The target was the Antitoxin Xre/MbcA/ParS-like toxin-binding domain-containing protein from Variovorax.

Target sequence, possibly one domain of the protein: MRAGAVDEWFKASRLPRKKDLQLALSLNASMLSRAHAEKPLDPVVTERMFRQADLLVRATEVFGEDGPTWMAAPHPLLDGKAPAEFATNEFGGEKVRSILNAIEHGGVV

Starting minibinder: MSSAARRRLKRDIMKTEITVIAYKAFLQNMKHDLKSKANKAKYKQVQAELKRNQALLKRLQAQ

All structures and binding outcomes below were computed, and no affinity measurement supported them.

## Mutant 1: positions 14 and 29

Aspartate in place of Met14 and tryptophan in place of Asn29 were evaluated together. This binder was predicted to bind more weakly than the starting design, which remained the baseline.

Both positions lay on the binder's first helix. Met14 had rested against target Arg14, Thr60 and Pro68, while Asn29 had touched target Leu41 and hydrogen-bonded to its backbone. The mutant could not be placed reliably on the target. A short, charged aspartate may have been a poor substitute for methionine, or tryptophan may have disrupted the hydrogen bond, but the effects could not be separated.

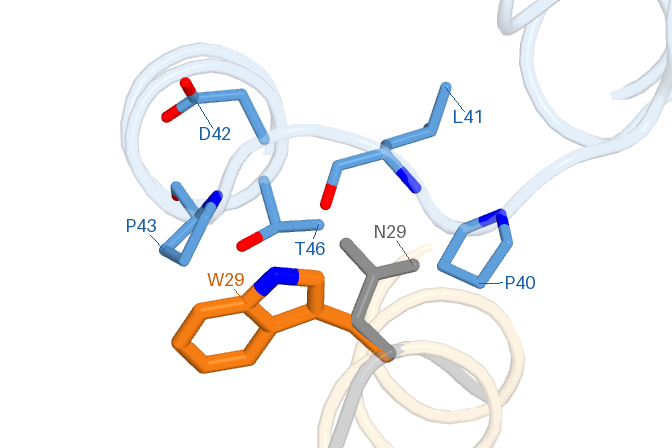
Tryptophan in place of Asn29, laid onto the baseline pose near target Pro40, Leu41 and Asp42, with the old side chain gray, the new one orange and target residues blue. In every panel, a dashed line is a polar contact in that particular model; the text goes by what most predictions agree on, which may be fewer bonds.

## Mutant 2: positions 15 and 21

The mutant with methionine in place of Lys15 and lysine in place of Ile21 was expected to bind far more weakly than the baseline, and was set aside.

Binder Lys15 had leaned on target Val57, and binder Ile21 on target Glu8, Trp9 and Ala12. No dependable bound structure emerged. Partly burying a charge beside the target's tryptophan was one plausible cost, although neither replacement was tested alone.

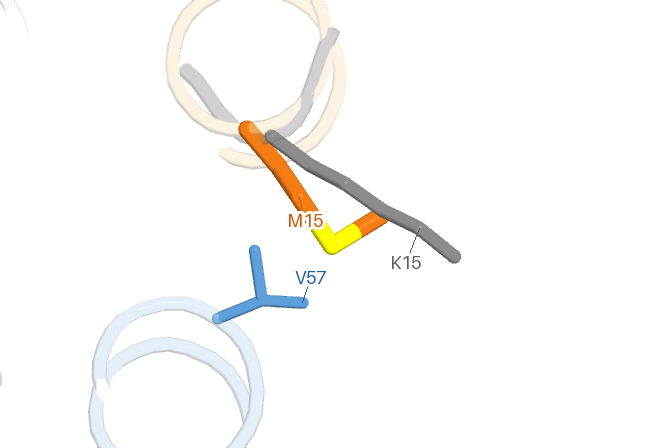
Methionine in place of Lys15, laid onto the baseline pose beside target Val57.

## Mutant 3: position 18

Within the binder's first helix, leucine in place of Ile18 increased the predicted affinity for the target. This mutant became the baseline.

Isoleucine had contacted target Ala53 and Leu56. Leucine kept Ala53 and reached target Trp9, Ala12 and Ser13, bridging two helical stretches. The two side chains are equal in size, but leucine branches farther from the backbone, so shape probably explained the gain in this largely nonpolar pocket. Neighbouring contacts also shifted, with binder Met14 exchanging target Pro68 for Val57.

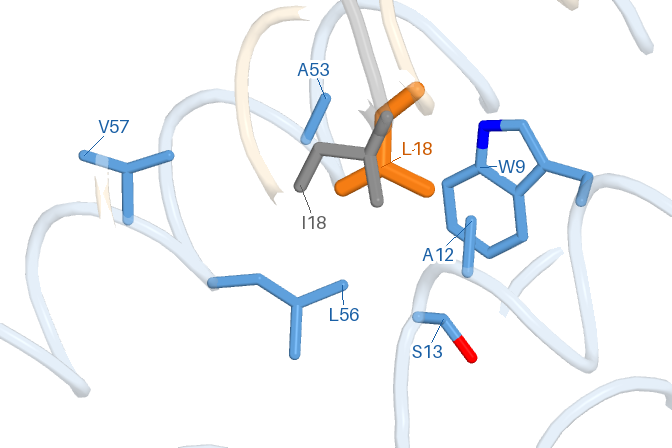
Leucine in place of Ile18, among target Trp9, Ala12, Ser13, Ala53 and Leu56.

## Mutant 4: positions 25 and 46

Binding was modelled for phenylalanine in place of Ala25 with isoleucine in place of Val46, which together neither helped nor hurt appreciably. The baseline stood.

Binder Ala25 had only grazed target Ala5, Leu41 and Thr46. Phenylalanine settled against these and against target Val45 and Met49. Binder position 46, on the second helix, made no lasting contact with either side chain. The ring seemed chemically suited to its hydrophobic surroundings, so the contacts did not explain the lack of benefit.

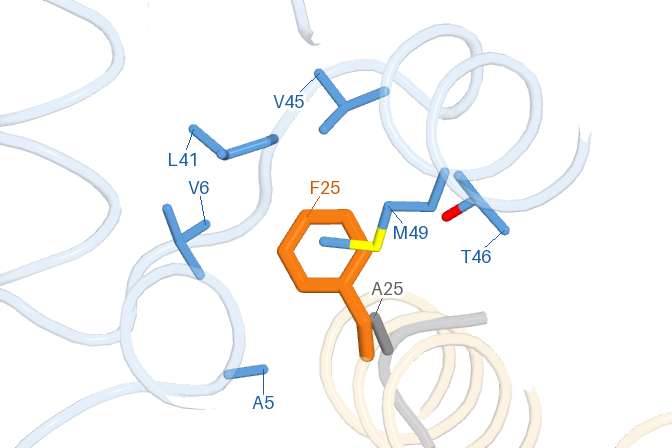
Phenylalanine in place of Ala25, near target Ala5, Leu41, Val45, Thr46 and Met49.

## Mutant 5: position 22

Phenylalanine in place of Ala22 appeared highly detrimental to predicted binding and was not kept.

The methyl group of binder Ala22 had sat directly against target Met49 and Phe50. With phenylalanine there, the binder found no convincing position on the target. The likeliest inference was that the surfaces lay too close at this point to admit an aromatic ring comfortably.

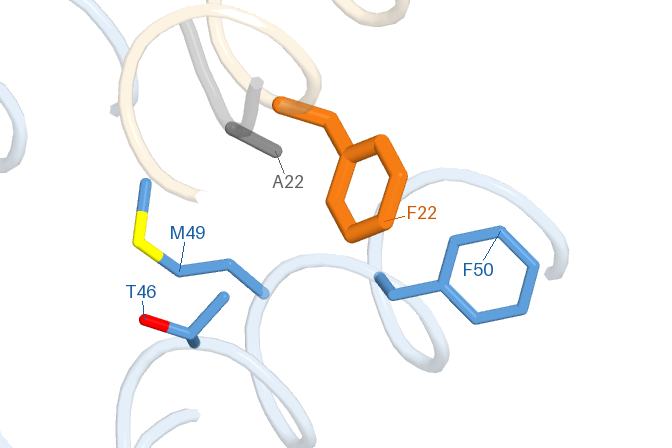
Phenylalanine in place of Ala22, beside target Thr46, Met49 and Phe50.

## Mutant 6: position 25

Leucine in place of Ala25 was evaluated next. This binder was predicted to bind about as strongly as the baseline, which was retained.

Leucine reached target Ala5, Leu41 and Met49, on a patch that alanine had scarcely engaged. As in mutant 4, binder His32 took over from Gln28 against target Pro40, and binder Asn29 lost target Pro43. Covering more hydrophobic surface was again insufficient, perhaps because these shifts offset it.

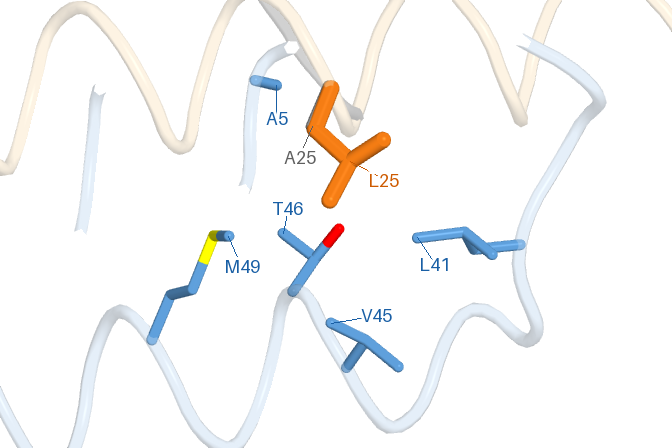
Leucine in place of Ala25, near target Ala5, Leu41 and Met49.

## Mutant 7: position 21

The mutant with alanine in place of Ile21 was expected to show stronger binding than the baseline, and was carried forward.

Isoleucine had touched target Ala5, Glu8 and Trp9, and alanine retained Glu8 and Trp9. Meanwhile, binder Leu18 gained target Leu56, and binder Lys24 formed a salt bridge with target Glu8. Removing bulk probably let the helix seat more snugly, so that the benefit came through neighbouring residues.

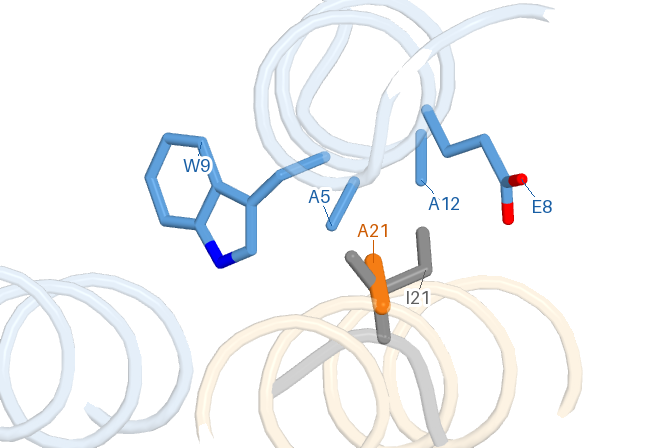
Alanine in place of Ile21, facing target Ala5, Glu8, Trp9 and Ala12.

## Mutant 8: position 32

Within the binder, valine in place of His32 left the computed affinity essentially unaltered, and histidine stayed.

Both side chains, late in the first helix, lay against Pro40 in a target loop. A proline ring offers a small nonpolar surface, which either residue could apparently cover without any need for histidine's polar atoms.

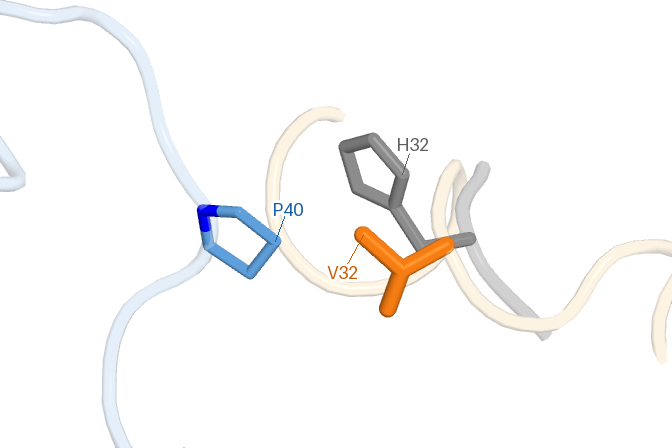
Valine in place of His32, beside target Pro40.

## Mutant 9: position 10

Binding was computed for arginine in place of Lys10, which made little difference. The baseline kept lysine.

Either residue formed a salt bridge from the binder's first helix to Glu65 in a target loop. The positive charge was conserved, and arginine's broader charged group seemed to add nothing to the pairing.

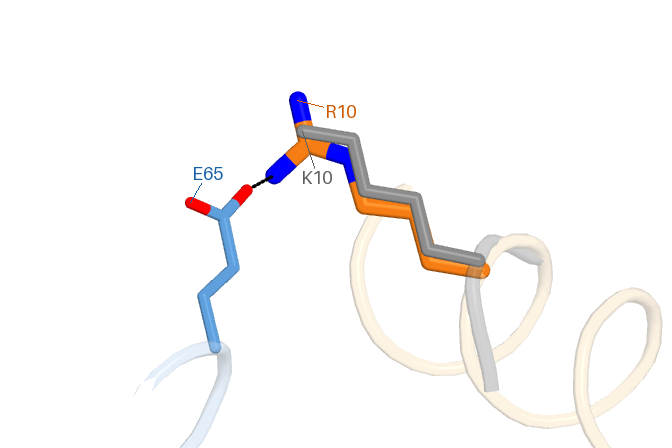
Arginine in place of Lys10, beside target Glu65.

## Mutant 10: position 22

Valine in place of Ala22 appeared inconsequential for predicted binding and was not adopted.

Like alanine, valine met target Met49 and Phe50. Elsewhere, binder Leu18 lost target Leu56, and binder Tyr23 lost target Phe50. The site seemed able to absorb a modest increase in size through small adjustments, though it had not accommodated phenylalanine.

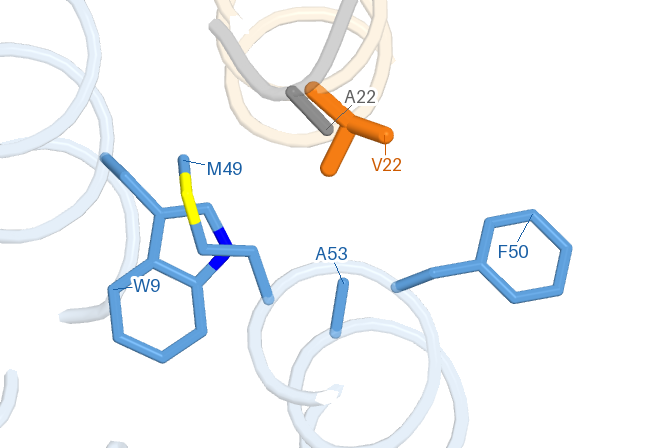
Valine in place of Ala22, among target Trp9, Met49, Phe50 and Ala53.

## Mutant 11: positions 21 and 29

Leucine in place of Ala21 and phenylalanine in place of Asn29 were evaluated together. This binder was predicted to bind more weakly than the baseline and was dropped.

Leucine still touched target Glu8 and Trp9. Phenylalanine lay against target Pro40 and Leu41, but its ring could not replace asparagine's hydrogen bond to the Leu41 backbone. Binder Glu17 also lost its salt bridge to target Arg14, and binder Leu18 lost target Leu56. Renewed crowding at position 21, the missing hydrogen bond, or both may have been responsible.

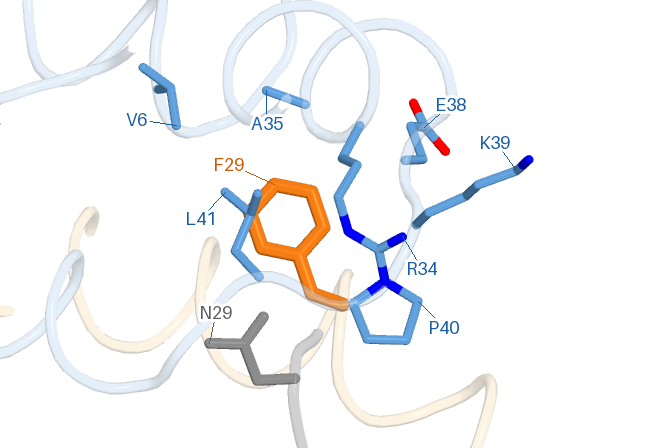
Phenylalanine in place of Asn29, near target Glu38, Lys39, Pro40 and Leu41.

## Mutant 12: positions 23 and 25

The mutant with leucine in place of Tyr23 and phenylalanine in place of Ala25 was expected to bind more strongly than the baseline. Both replacements were carried forward.

Leucine preserved tyrosine's contact with target Phe50. Binder Ala25 had touched only target Met49 in this baseline, whereas phenylalanine also spread across target Ala5, Val6, Leu41, Val45 and Thr46. Binder Asn29 no longer rested on target Leu41 but kept its hydrogen bond.

Filling that hydrophobic patch was a tempting explanation, yet the same phenylalanine had brought no gain in mutant 4. The difference could have come from binder Leu23, from the presence of Ala21, or from retaining Val46, so neither replacement could be credited alone.

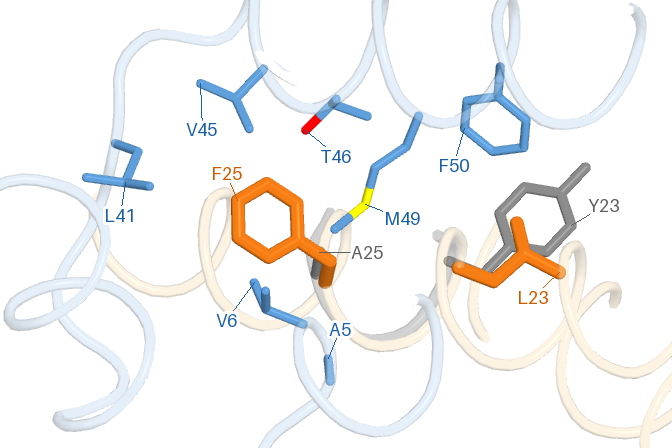
Phenylalanine in place of Ala25 and leucine in place of Tyr23, with target Ala5, Val6, Leu41, Val45, Thr46, Met49 and Phe50.

## Mutant 13: position 18

Within the binder, tyrosine in place of Leu18 greatly decreased the predicted affinity, so leucine remained.

Tyrosine kept leucine's contacts with target Trp9, Ala12, Ser13 and Leu56, exchanged Ala53 for Val57, and hydrogen-bonded to the Ser13 backbone. Binder Arg11 moved from target Val57 and Glu61 to Thr60 and Gly64, losing its salt bridge to Glu61. The ring was probably too large for the pocket and displaced the helix, at a cost the new hydrogen bond could not repay.

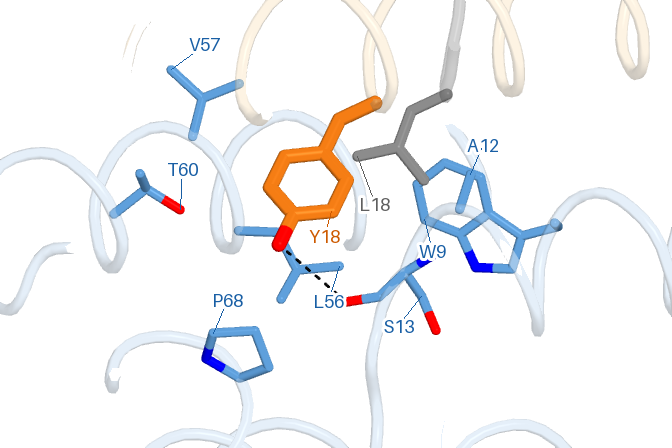
Tyrosine in place of Leu18, among target Trp9, Ala12, Ser13, Leu56 and Val57.

## Mutant 14: position 22

Binding was modelled for threonine in place of Ala22, which brought neither a clear gain nor a clear loss. The baseline was unchanged.

Threonine kept target Phe50, traded Met49 for Ala53, and hydrogen-bonded to target Trp9. Being close to valine in size, it apparently fitted the available space. Binder Arg11 lost its salt bridge to target Glu61 here too, suggesting that this loss alone did not explain mutant 13.

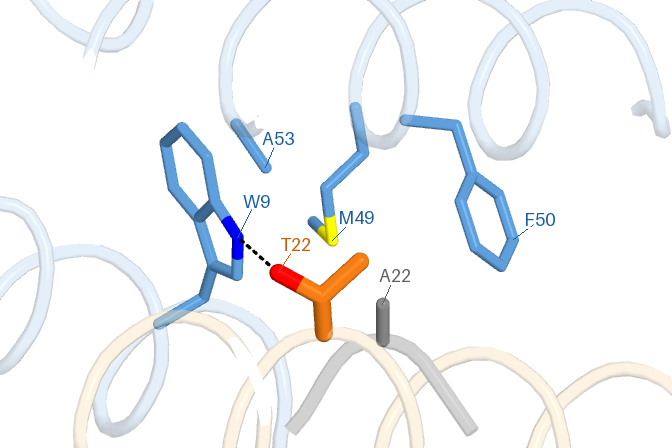
Threonine in place of Ala22, among target Trp9, Met49, Phe50 and Ala53.

## Mutant 15: positions 14 and 22

Glutamine in place of Met14, combined with phenylalanine in place of Ala22, appeared severely detrimental to computed binding. Neither was retained.

Glutamine kept methionine's contacts with target Arg14 and Thr60 and added a hydrogen bond to that arginine, but lost target Leu56. Phenylalanine pressed against target Met49, Phe50 and Ala53, while binder Ala21 lost target Glu8 and binder Arg11 lost its salt bridge. Given mutant 5, crowding at position 22 could have accounted for the decline, leaving glutamine's own effect unknown.

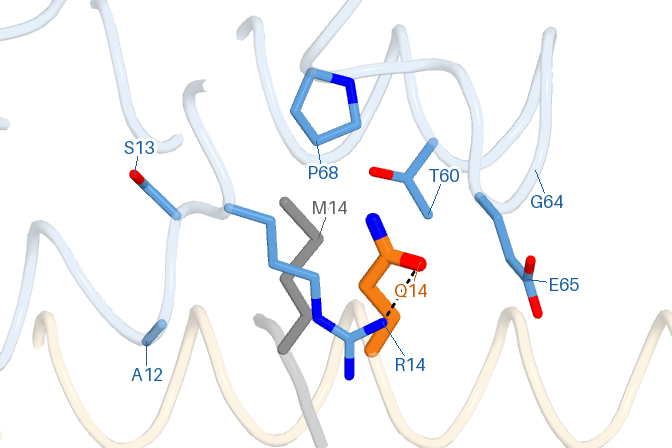
Glutamine in place of binder Met14, near target Ser13, Arg14, Thr60 and Pro68.

## Mutant 16: position 20

Serine in place of Val20 was evaluated. This binder was predicted to bind on a par with the baseline, and valine stayed.

Valine had only brushed target Glu8, and serine made no persistent contact. Binder His32 gained a hydrogen bond to the backbone of target Glu38 without evident benefit. Position 20 seemed peripheral enough to accept either a polar or a nonpolar side chain.

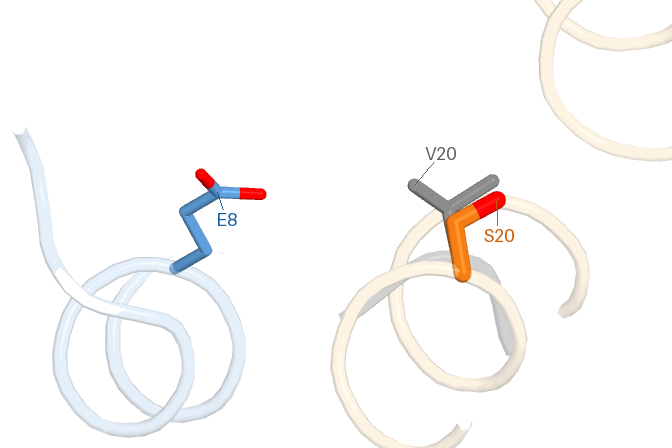
Serine in place of Val20, near target Glu8.

## What the predictions favoured

The best design was mutant 12, predicted to bind far more strongly than the start. It carried leucine in place of Ile18, alanine in place of Ile21, leucine in place of Tyr23 and phenylalanine in place of Ala25, and its interface was modelled with confidence.

Final sequence: MSSAARRRLKRDIMKTELTVAALKFFLQNMKHDLKSKANKAKYKQVQAELKRNQALLKRLQAQ

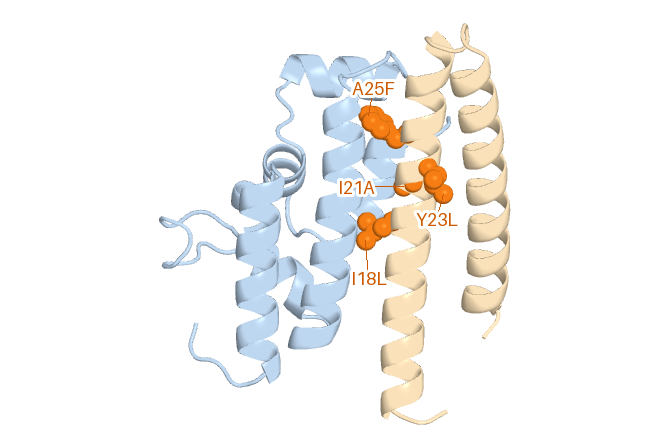
The whole final complex, with the target pale blue, the binder pale orange and the side chains that differ from the start as orange spheres.

The predictions favoured a binder whose first helix presented a nonpolar face of carefully graded size. The clearest preferences were leucine at position 18, between target Trp9 and Leu56, and alanine at 21, against target Glu8 and Trp9. Position 22, facing target Phe50, accepted alanine, valine or threonine. Leucine at 23 and phenylalanine at 25 were favoured as a pair, with the ring covering the patch around target Leu41 and Met49.

Around this core, the best design retained binder Met14 against target Leu56 and Thr60, and the hydrogen bond from binder Asn29 to the target's Leu41 backbone. Binder Lys10, Arg11, Glu17 and Lys24 formed salt bridges with target Glu65, Glu61, Arg14 and Glu8, respectively. Arginine served about equally well at position 10, as did serine at 20 and valine at 32.

The predictions weighed most clearly against aromatic bulk at binder positions 18 and 22, even where it added a hydrogen bond or a new contact. On the weaker evidence of paired replacements, they also disfavoured lysine or leucine at 21, aspartate at 14, and aromatic rings at 29.